Sequence edits to an antibody Fv at a helical site on an Acinetobacter DUF190 domain-containing protein

The target is a DUF190 domain-containing protein from an unclassified Acinetobacter, possibly one domain of a longer chain: MQGYQITFYSQLSVTQEGIPIHRWLLDVAKKMNLRGATVVNGREGLDHRGKFHSAGFFEMVDQPVLIQFILTAQESEQLFAYLKEIELELFYVKLDVEFGVIGSGE
The binder is an antibody Fv, and its starting heavy (H:) and light (L:) chains are: VH: EVQLQQSGAELARPGASVKLSCKASGYTSTVDLIQWVKQRPGQGLEWIGAIFIQLGTTRYIQNFKGKATLTADKSSSTAYMQLSSLASEDSAVYYCARTVFTEYTYSMEYWGQGTSVTVSS VL: DIVMTQSPASLSMAIGEKVTIRCITSTDIGDEVNWYQQKPGEPPKLLISEKFTLKPGVPSRFSSSGYGTDFVFTIENMLSEDVADYYCLQSYRSIRTFGGGTKLEIK

Backbone model:
């Protein structure tokens, strides 16, 4: 299938509606019946504003987190329509991809 | 085809509440948005707020916070607007309209027929 | 909230003339302006959506242009069926706002 890999870049301490952003995005994926999302914890990072983030020595609470989606064009359109409508601000990367499941032909 | 069916006209006394309905039909997505618009007789259009029927998220313009309450029943694809503490300035036609976000369109493409609310002493 | 200042408030035009209606916005909305037509006793009808996109079934004599804060809606060769109220709407923010409207009449 043709579609997109969409990766949102944030930190574990960021919340939306009082919920950690990665949990909030997973809840959105479930409510929208999206194909799935994966949370990836980062070790260290420099964000798009130049601020350093780390899983560091201290509490491991402000480390980078990535939330990845694999979506069709329609699912991507719906996800971004919703996120824009609620005025969520997140840095993202959108890549054209081919995706599928081995062995699920019929 | 997308259709919106609004509830019938309301006659209410000052200080009362009314609850208007807007039933959506046709093929839809989980991100279907119902927006509400007020129009007083001989006046322009006034945006009230919006609700995602399936997701429950709401938005209100400041003037209608506390006046309008938006809810939805996702099993019946029906949006509701309750108007509270009715006064003469609430006498208007109230429209619901639907945004389905195809082709990144955020505007109100499909409209209900409108519901007339009359507040009289 | 984004204020939409629509002008003129009313306009009388002869058949075949060019109609021009403007909306000025209080903040930069890019190209996220929309235009509605409303005839008496009817709900509004979307004619032109974001990015000046003409909706299916709308005649090509309707158009819009602009960017940022200054937008224009145009009817080339006005017809009697174009007598209506017209509204701009911004959809740049989740809190939408309408312009004040323009009543278009036959001269």
């Amino acid at each position: 299938m043709q579609g997109y890999q969409i990766t949102f870049y944030s930190q574990l301490s960021v919340t939306q509606e009082g919920i950690p952003i990665h949990r909030w995005l997973l809840d959105v994926a479930k409510k929208m019946n999206l194909r799935g999302a994966t949370v990836v914890n980062g070790r260290e990072g420099l964000d798009h504003r130049g601020k350093f983030h780390s899983a560091g020595f201290f509490e491991m609470v402000d480390q980078p987190v990535l939330i990845q989606f694999i979506l069709t064009a329609q699912e991507s359109e719906q996800l971004f329509a919703y996120l824009k409508e609620i005025e969520l601000e997140l840095f993202y990367v959108k890549l054209d991809v081919e995706f599928g499941v081995i062995g699920s032909g019929e | 085809e997308v259709q919106l069916q609004q509830s019938g006209a309301e006659l209410a006394r000052p200080g009362a509440s009314v609850k208007l309905s807007c039933k959506a039909s046709g093929y839809t997505s989980t991100v279907d948005l119902i927006q509400w618009v007020k129009q007083r007789p001989g006046q322009g259009l006034e945006w009230i707020g919006a609700i995602f029927i399936q997701l429950g998220t709401t938005r209100y313009i400041q003037n209608f916070k506390g006046k309008a309450t938006l809810t939805a029943d996702k099993s019946s694809s029906t949006a509701y607007m309750q108007l509270s503490s009715l006064a003469s300035e609430d006498s208007a036609v109230y429209y619901c309209a639907r945004t389905v976000f195809t082709e990144y369109t955020y505007s109100m493409e499909y409209w209900g027929q409108g519901t007339s609310v009359t507040v009289s002493s | 909230d984004i204020v939409m200042t629509q002008s003129p408030a009313s306009l009388s035009m002869a058949i075949g003339e060019k109609v021009t209606i403007r909306c000025i916005t209080s903040t930069d909305i890019g190209d996220e302006v929309n235009w509605y037509q409303q005839k008496p006793g009817e709900p509004p009808k979307l004619l032109i959506s974001e990015k000046f996109t003409l909706k299916p079934g709308v005649p090509s004599r309707f158009s819009s242009s602009g960017y940022g804060t200054d937008f224009v809606f145009t009817i080339e060769n006005m017809l009697s069926e174009d007598v209506a109220d017209y509204y701009c709407l911004q959809s740049y923010r989740s809190i939408r706002t309408f312009g004040g409207g323009t009543k278009l009449e036959i001269k």

Residues are numbered sequentially along each chain as shown, not by an antibody scheme. A computational model scores predicted interfaces to give every binding change below, so structures and outcomes alike are calculated, not measured.

The site is mostly helical, running from target E77 to I86, with K31 on another helical stretch and E87 in a loop. It mixes greasy surface (A81, Y82, I86) with charge (K31, K84, E85, E87). In the starting model, H:F52 lies against Y82 and E85, H:L55 against K31 and Y82, and H:F101 against A81. H:V31 meets Q78, H:L33 meets E85, H:T57 hydrogen-bonds to Y82, and H:R59 contacts I86. The backbone of H:E103 hydrogen-bonds to E77. On the light chain, L:E32 pairs with K84, L:R96 pairs with E85, and L:S94 contacts E85 and E87. Each round edits the best design so far, called the parent.

The first round makes H:T30P/H:Y106F. H:T30, in CDR-H1, has only marginal contact with target M32, while H:Y106, in CDR-H3, rests on K84. Predicted binding is improved, and the edited design becomes the parent. H:P30 now packs against M32 and Q78, and H:F106 reaches A81 as well as K84. A likely reason is that both new side chains are less polar and suit the greasy parts of this surface, though the round doesn't separate them.

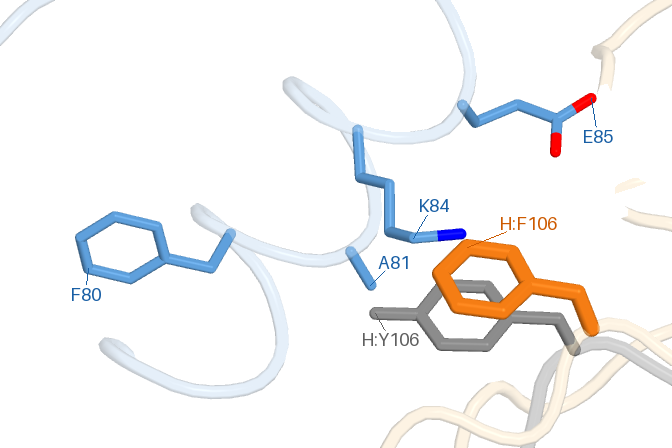
Close-up of H:Y106F with target F80, A81, K84 and E85 (old side chain gray, new one orange, target residues blue). Here and below, any dashes link polar atoms that lie close in one sampled model; the description keeps to bonds found in a majority of the models.

The next round tries H:L33K/L:R93F. H:L33, in CDR-H1, packs against target E85, and L:R93, in CDR-L3, only grazes E87. Predicted binding is essentially unchanged, and the parent stays. H:K33 forms a salt bridge with E85, as opposite charges should, but the L:E32 salt bridge with K84 disappears, along with the packing of H:F106 on K84. The new charge pair may simply be offset by these losses. L:F93 still only grazes E87.

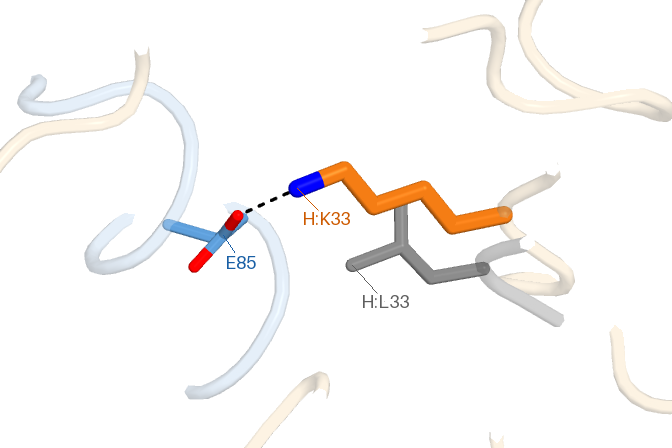
Close-up of H:L33K with target E85.

H:F106L/L:S94H comes next. In the parent, H:F106 packs on target A81 and K84, and L:S94, in CDR-L3, contacts E85 and E87 and hydrogen-bonds to E87 through both side chain and backbone. The pair is predicted to be strongly harmful, so the parent is kept. The model can't place the edited interface with confidence, which leaves no reliable new contacts to read. Losing the aromatic ring at H:106 and putting a larger side chain at L:94 are both possible causes.

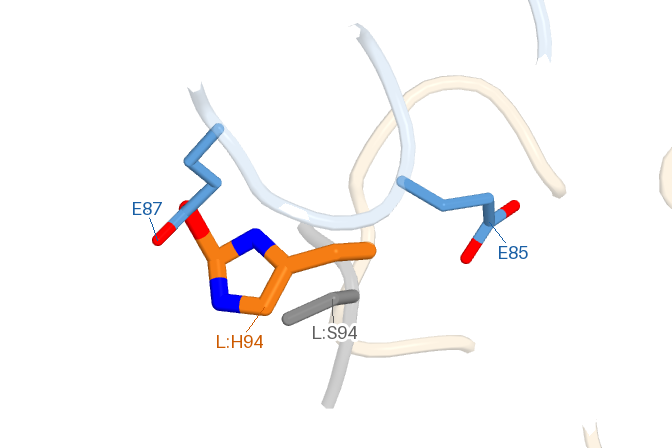
Close-up of L:S94H with target E85 and E87.

H:P30T/H:F106P puts the original threonine back at H:30 and a proline at H:106. The residues replaced are H:P30, against target M32 and Q78, and H:F106, against A81 and K84. The design ranks lower than the parent, which remains in place. H:T30 now has only slight contact with M32 and Q78, H:P106 just grazes E85, and H:F101 no longer packs on E85. The likely cause is lost nonpolar contact, with the shares of the two edits unresolved.

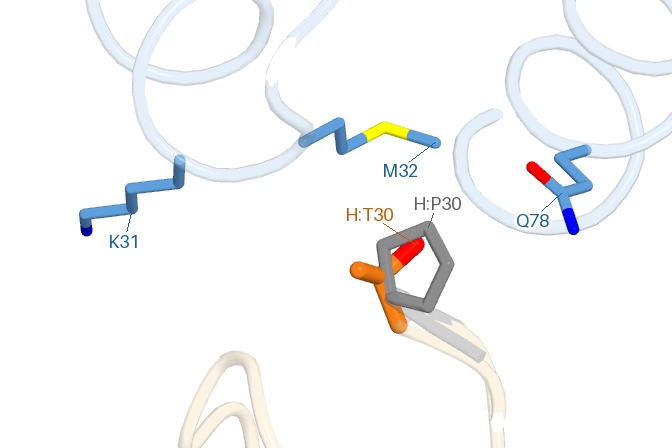
Close-up of H:P30T with target K31, M32 and Q78.

The following round combines H:L55M/H:F101L/L:I95A. H:L55, in CDR-H2, packs on target K31, M32 and Y82; H:F101, in CDR-H3, packs on A81 and E85; L:I95, in CDR-L3, has no steady contact with the target. The model predicts a gain, and this design is the new parent. H:M55 keeps its neighbors and adds V28, while H:L101 holds both of its contacts. Nearby, H:T102 now packs on E77 and H:E103 on F80, although H:F106 loses A81. Methionine's longer nonpolar side chain may help at H:55, but the gain can't be assigned to any one edit.

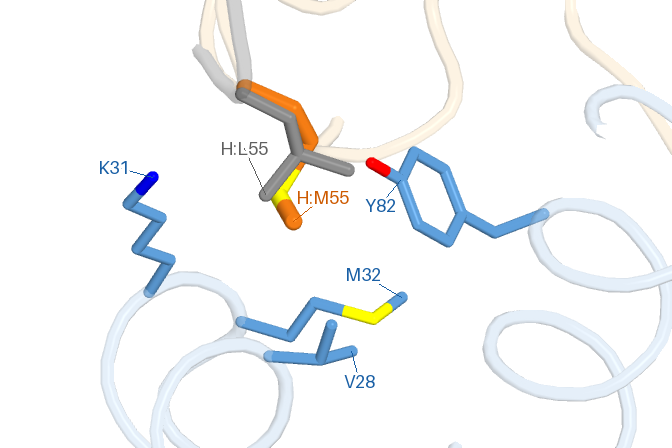
Close-up of H:L55M with target V28, K31, M32 and Y82.

H:I53L/H:M108L changes CDR-H2 and CDR-H3 at positions where neither parent residue has a steady contact with the target. Predicted binding is again improved, and the parent is replaced. The new leucines make no steady contact either; the recorded gain is that H:F106 packs on A81 again. Any benefit is therefore probably indirect, and the contacts don't show how it arises.

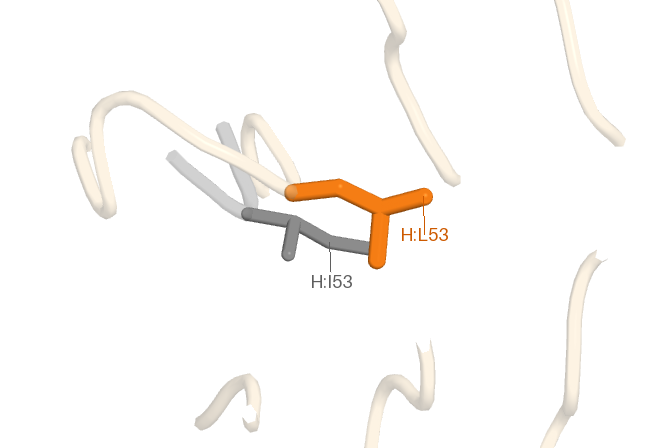
Close-up of H:I53L, with no target residue near enough to be drawn.

With H:P30T/H:M55L, both positions return to their starting residues. H:P30 packs on target M32, and H:M55 on K31, M32 and Y82. This round brings a predicted loss, and the parent holds. H:L55 keeps the same neighbors, whereas H:T30 barely reaches M32 and Q78, and H:V31 loses its packing on Y82. The weakened contact around H:30 offers a plausible explanation, but H:M55L could contribute too.

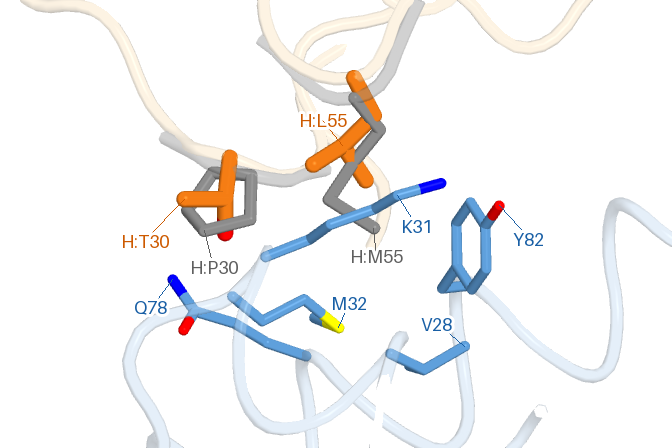
Close-up of H:P30T and H:M55L with target V28, K31, M32, Q78 and Y82.

H:S29V/H:L33Q/L:R93Y alters residues at the fringe of the interface: H:S29 lightly touches target Q78, H:L33 does the same at E85, and L:R93 at E87. Predicted binding is greatly reduced, and the parent is retained. No trustworthy placement of the edited interface emerges from the model. The modest contacts of the old residues don't explain so large a drop, and the culprit can't be singled out.

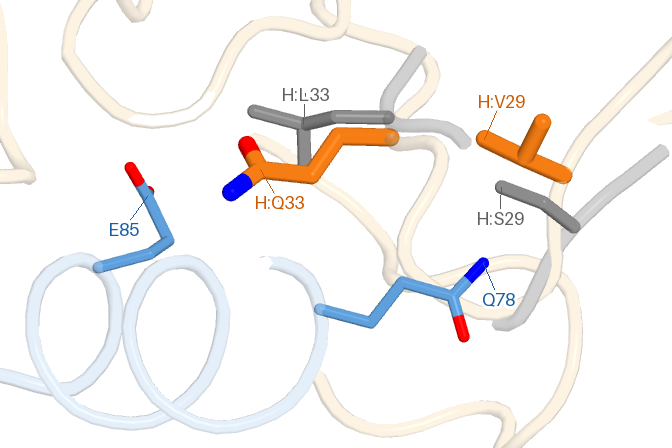
Close-up of H:S29V and H:L33Q, laid onto the earlier design's pose, with target Q78 and E85.

H:L33I/H:L101Y reshapes one residue in CDR-H1 and another in CDR-H3. H:L33 lightly touches target E85, and H:L101 packs on it. The edits are predicted to be very harmful, so the parent doesn't change. Yet H:I33 packs on E85, and H:Y101 packs on E77, Q78 and A81 and hydrogen-bonds to the backbone of Q78. Against that, H:T102 loses E77, and H:E103 loses its packing on E77 and F80. The bulkier tyrosine may disturb its loop neighbors, a reminder that new contacts needn't mean better predicted binding.

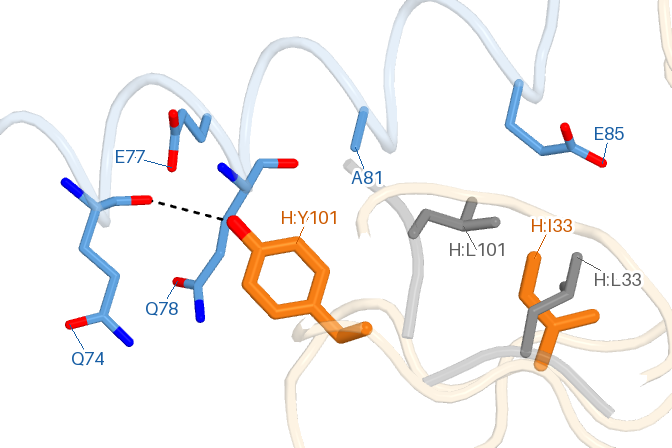
Close-up of H:L33I and H:L101Y with target Q74, E77, Q78, A81 and E85.

H:R59W/H:F106Q/L:S94K touches both chains. H:R59, in CDR-H2, packs on target I86 and forms a salt bridge with E87; H:F106 packs on A81, K84 and E85; L:S94 hydrogen-bonds to E85 and, through its backbone, to E87. The result is a predicted loss, and the parent carries on. H:W59 packs on E85 but has no charge to pair with E87, H:Q106 only brushes E85, and L:K94 keeps the backbone bond to E87 but not the bonds to E85. The lost charge pairing and aromatic packing are likely contributors, though their shares are unknown.

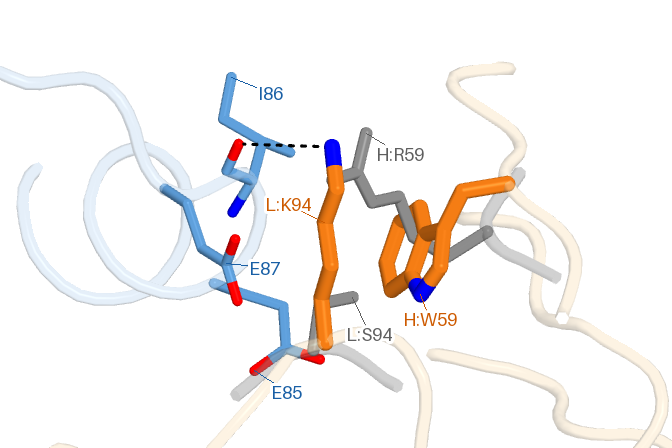
Close-up of H:R59W and L:S94K with target E85, I86 and E87.

H:F52Y/H:T57D/H:L101Y affects CDR-H2 and CDR-H3. H:F52 packs on target Y82 and E85, H:T57 packs on Y82 and hydrogen-bonds to it, and H:L101 packs on E85. A large predicted loss follows, and the parent stands. The edited interface has no reliable modelled position, so there are no new contacts to compare. Adding polar or charged groups where the parent makes packing contacts may be part of the problem.

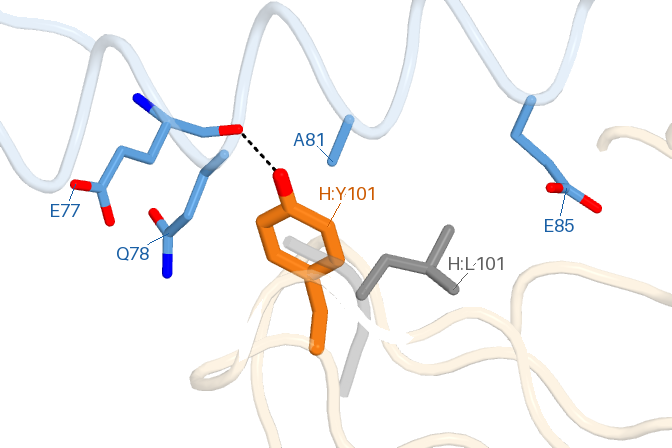
Close-up of H:L101Y with target E77, Q78, A81 and E85.

H:E103R/H:F106E changes charge within CDR-H3. H:E103 packs on target E77 and F80 and forms a salt bridge with K94, while H:F106 packs on A81, K84 and E85. This design ranks far below the parent, which is kept. H:R103 retains a backbone hydrogen bond to E77 but sits near the like-charged K94. H:E106 gains a salt bridge with K84, yet it lies close to the like-charged E85. Repulsion at both places is the probable reason.

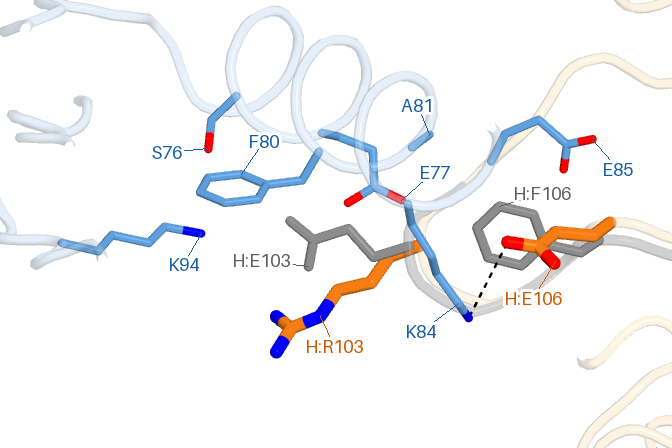
Close-up of H:E103R and H:F106E with target S76, E77, F80, A81, K84, E85 and K94.

H:V31M/H:R59K/L:R96K includes two exchanges that preserve positive charge. H:V31, in CDR-H1, packs on target Q78 and Y82; H:R59 contacts I86 and pairs with E87; L:R96, in CDR-L3, pairs with E85. Predicted binding falls sharply, and the parent remains. The model loses a dependable arrangement of the interface. Since both lysines keep the charge, size may matter here, but the round can't show which edit is responsible.

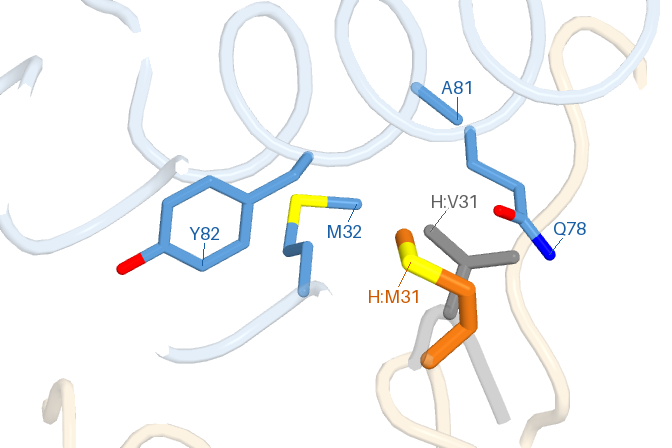
Close-up of H:V31M with target M32, Q78, A81 and Y82.

H:S29P/L:R93M returns to the fringe, where H:S29 only touches the edge of target Q78 and L:R93 that of E87. The pair is expected to hurt binding badly, and the parent is unchanged. Both new residues have the same slight contacts as the old ones. Elsewhere, H:V31 and H:T57 lose their packing on Y82, and H:E103 loses F80. An indirect effect seems likely, but the contacts don't explain its size.

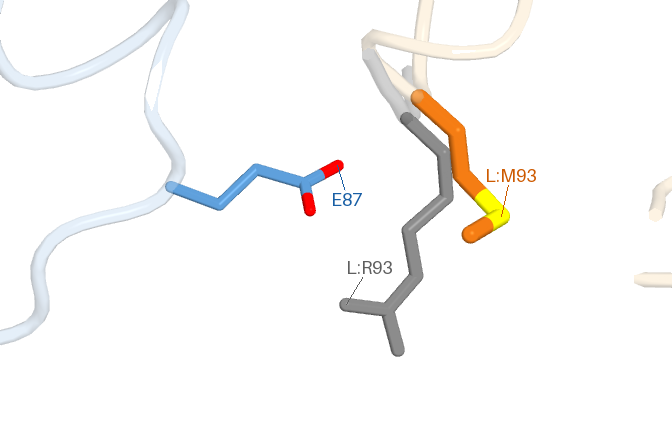
Close-up of L:R93M with target E87.

In H:P30Y/H:T102I/H:E103S, the old residues are H:P30, on target M32; H:T102, on E77; and H:E103, which packs on E77 and F80 and pairs with K94. Predicted binding is reduced, leaving the parent in place. H:Y30 still packs on M32, but H:I102 and H:S103 have only faint contact with E77. Uncharged serine can't replace the salt bridge to K94, which probably costs something, though the other edits may also matter.

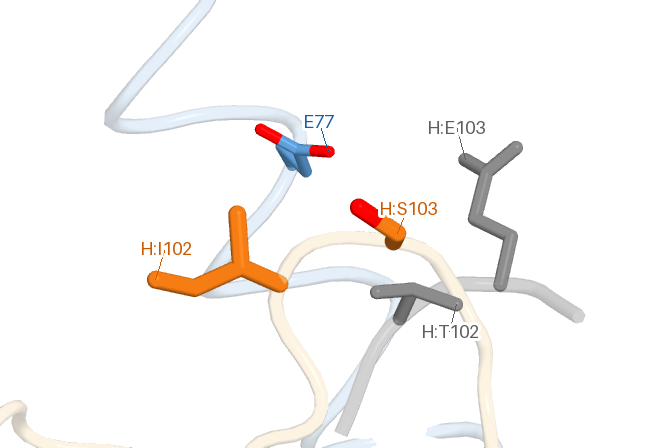
Close-up of H:T102I and H:E103S, with the old binder laid onto the new pose, and target E77.

H:V31T/H:F52L trims side chains in CDR-H1 and CDR-H2. H:V31 packs on target Q78 and Y82, and H:F52 on Y82 and E85. The parent ranks higher than this variant and is kept. H:T31 holds Q78 but loses Y82, while H:L52 holds Y82 but loses E85. H:T57 also trades its packing on Y82 for I86. Less nonpolar and aromatic contact around Y82 is a reasonable inference for the predicted loss.

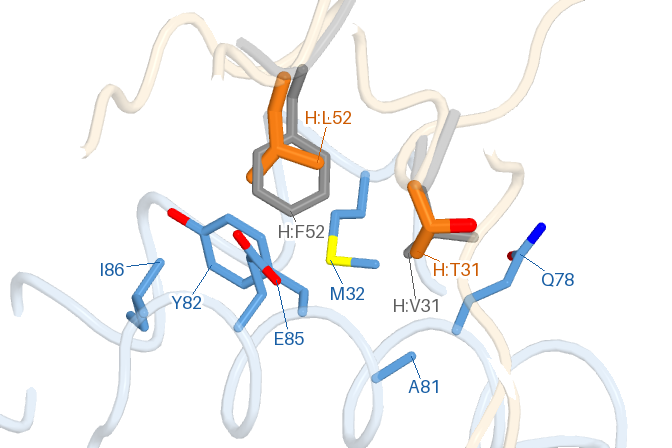
Close-up of H:V31T and H:F52L with target M32, Q78, A81, Y82, E85 and I86.

H:L33N/L:S94T/L:R96K addresses the area around target E85. H:L33 grazes that residue, L:S94 hydrogen-bonds to it and to E87, and L:R96 forms a salt bridge with it. A severe predicted loss results, and the parent stays. L:K96 nevertheless keeps the salt bridge, and L:T94 keeps hydrogen bonds to both glutamates. H:N33 has no steady contact, and H:T102 and H:E103 stop packing on E77. The light-chain contacts alone don't account for the drop.

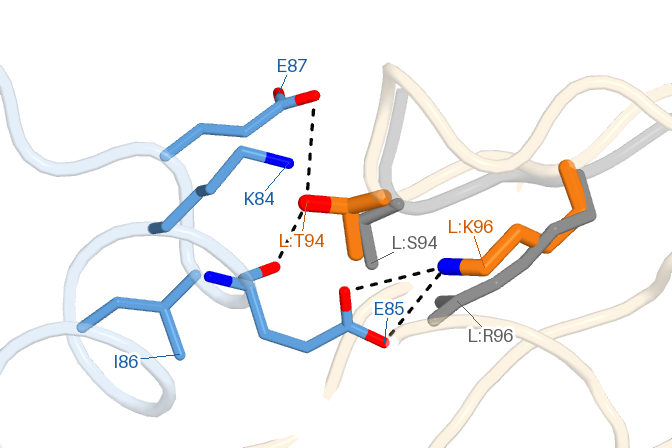
Close-up of L:S94T and L:R96K with target K84, E85, I86 and E87.

H:E103M/H:F106E/L:R96H replaces H:E103, which pairs with target K94 and packs on E77 and F80; H:F106, which packs on A81, K84 and E85; and L:R96, which pairs with E85. The combination is predicted to be highly damaging, and the parent is retained. No confident interface survives in the model. Methionine can't form the charge pair with K94, which is one plausible cause among several.

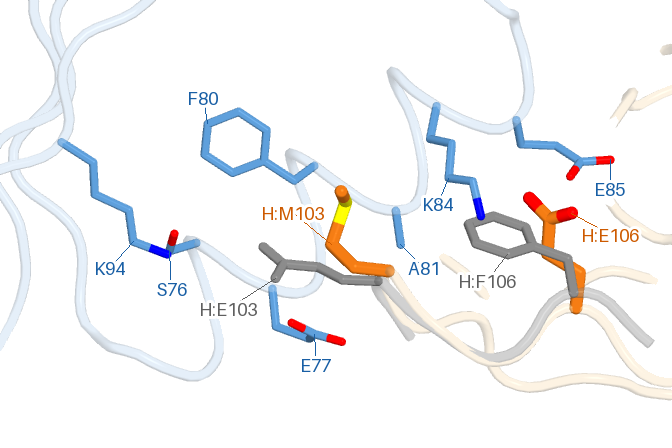
Close-up of H:E103M and H:F106E with target S76, E77, F80, A81, K84, E85 and K94.

The best design overall is therefore the parent established by H:I53L/H:M108L, which also carries H:T30P, H:Y106F, H:L55M, H:F101L and L:I95A. It ranks far above the starting design in predicted binding, and its modelled interface is confident: VH: EVQLQQSGAELARPGASVKLSCKASGYTSPVDLIQWVKQRPGQGLEWIGAIFLQMGTTRYIQNFKGKATLTADKSSSTAYMQLSSLASEDSAVYYCARTVLTEYTFSLEYWGQGTSVTVSS VL: DIVMTQSPASLSMAIGEKVTIRCITSTDIGDEVNWYQQKPGEPPKLLISEKFTLKPGVPSRFSSSGYGTDFVFTIENMLSEDVADYYCLQSYRSARTFGGGTKLEIK

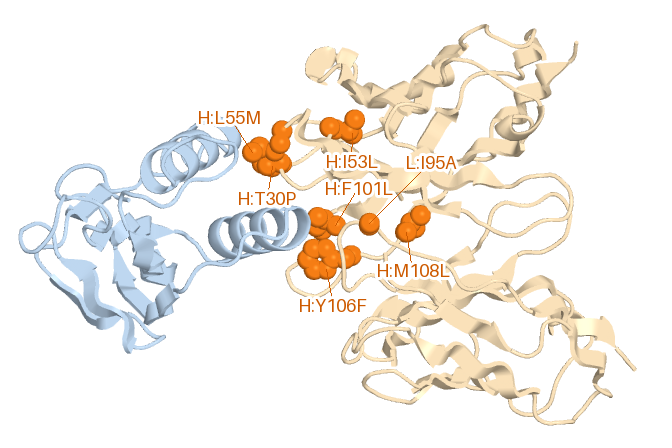
The whole final complex, target pale blue and binder pale orange, with the side chains that differ from the start as orange spheres.

Taken together, the predictions favor a nonpolar heavy-chain surface over target M32, Q78, A81 and Y82, framed by well-matched charges. H:106 favors phenylalanine: leucine, proline, glutamine and glutamate all appear in losing combinations. Proline at H:30 and methionine at H:55 belong to improved designs, and designs that restore the original residues rank lower. Valine at H:31 and phenylalanine at H:52 suit the surface near Y82, and H:57 is best left as threonine. H:101 favors leucine, while tyrosine there accompanies large losses despite its added contacts.

Charge needs equal care. The predictions favor an acid at H:103, facing K94, and arginine at H:59 and L:96, facing E87 and E85. Lysine is not a safe substitute for either arginine, even though it can keep the L:96 salt bridge. Small L:S94 serves E85 and E87, and its tested replacements all fall in losing designs. L:E32, never edited, pairs with K84. At H:33, lysine is tolerated alongside L:R93F, but the other tested changes accompany large losses.

What to avoid is a basic residue near K94, an acidic one near E85, and polar replacements in the nonpolar patch. Residues at the edge, such as H:S29 and L:R93, also deserve caution, because edits there can accompany large predicted losses that their slight contacts don't foretell. Most edits were tried in combination, so these are preferences for whole designs more than proven effects of single residues.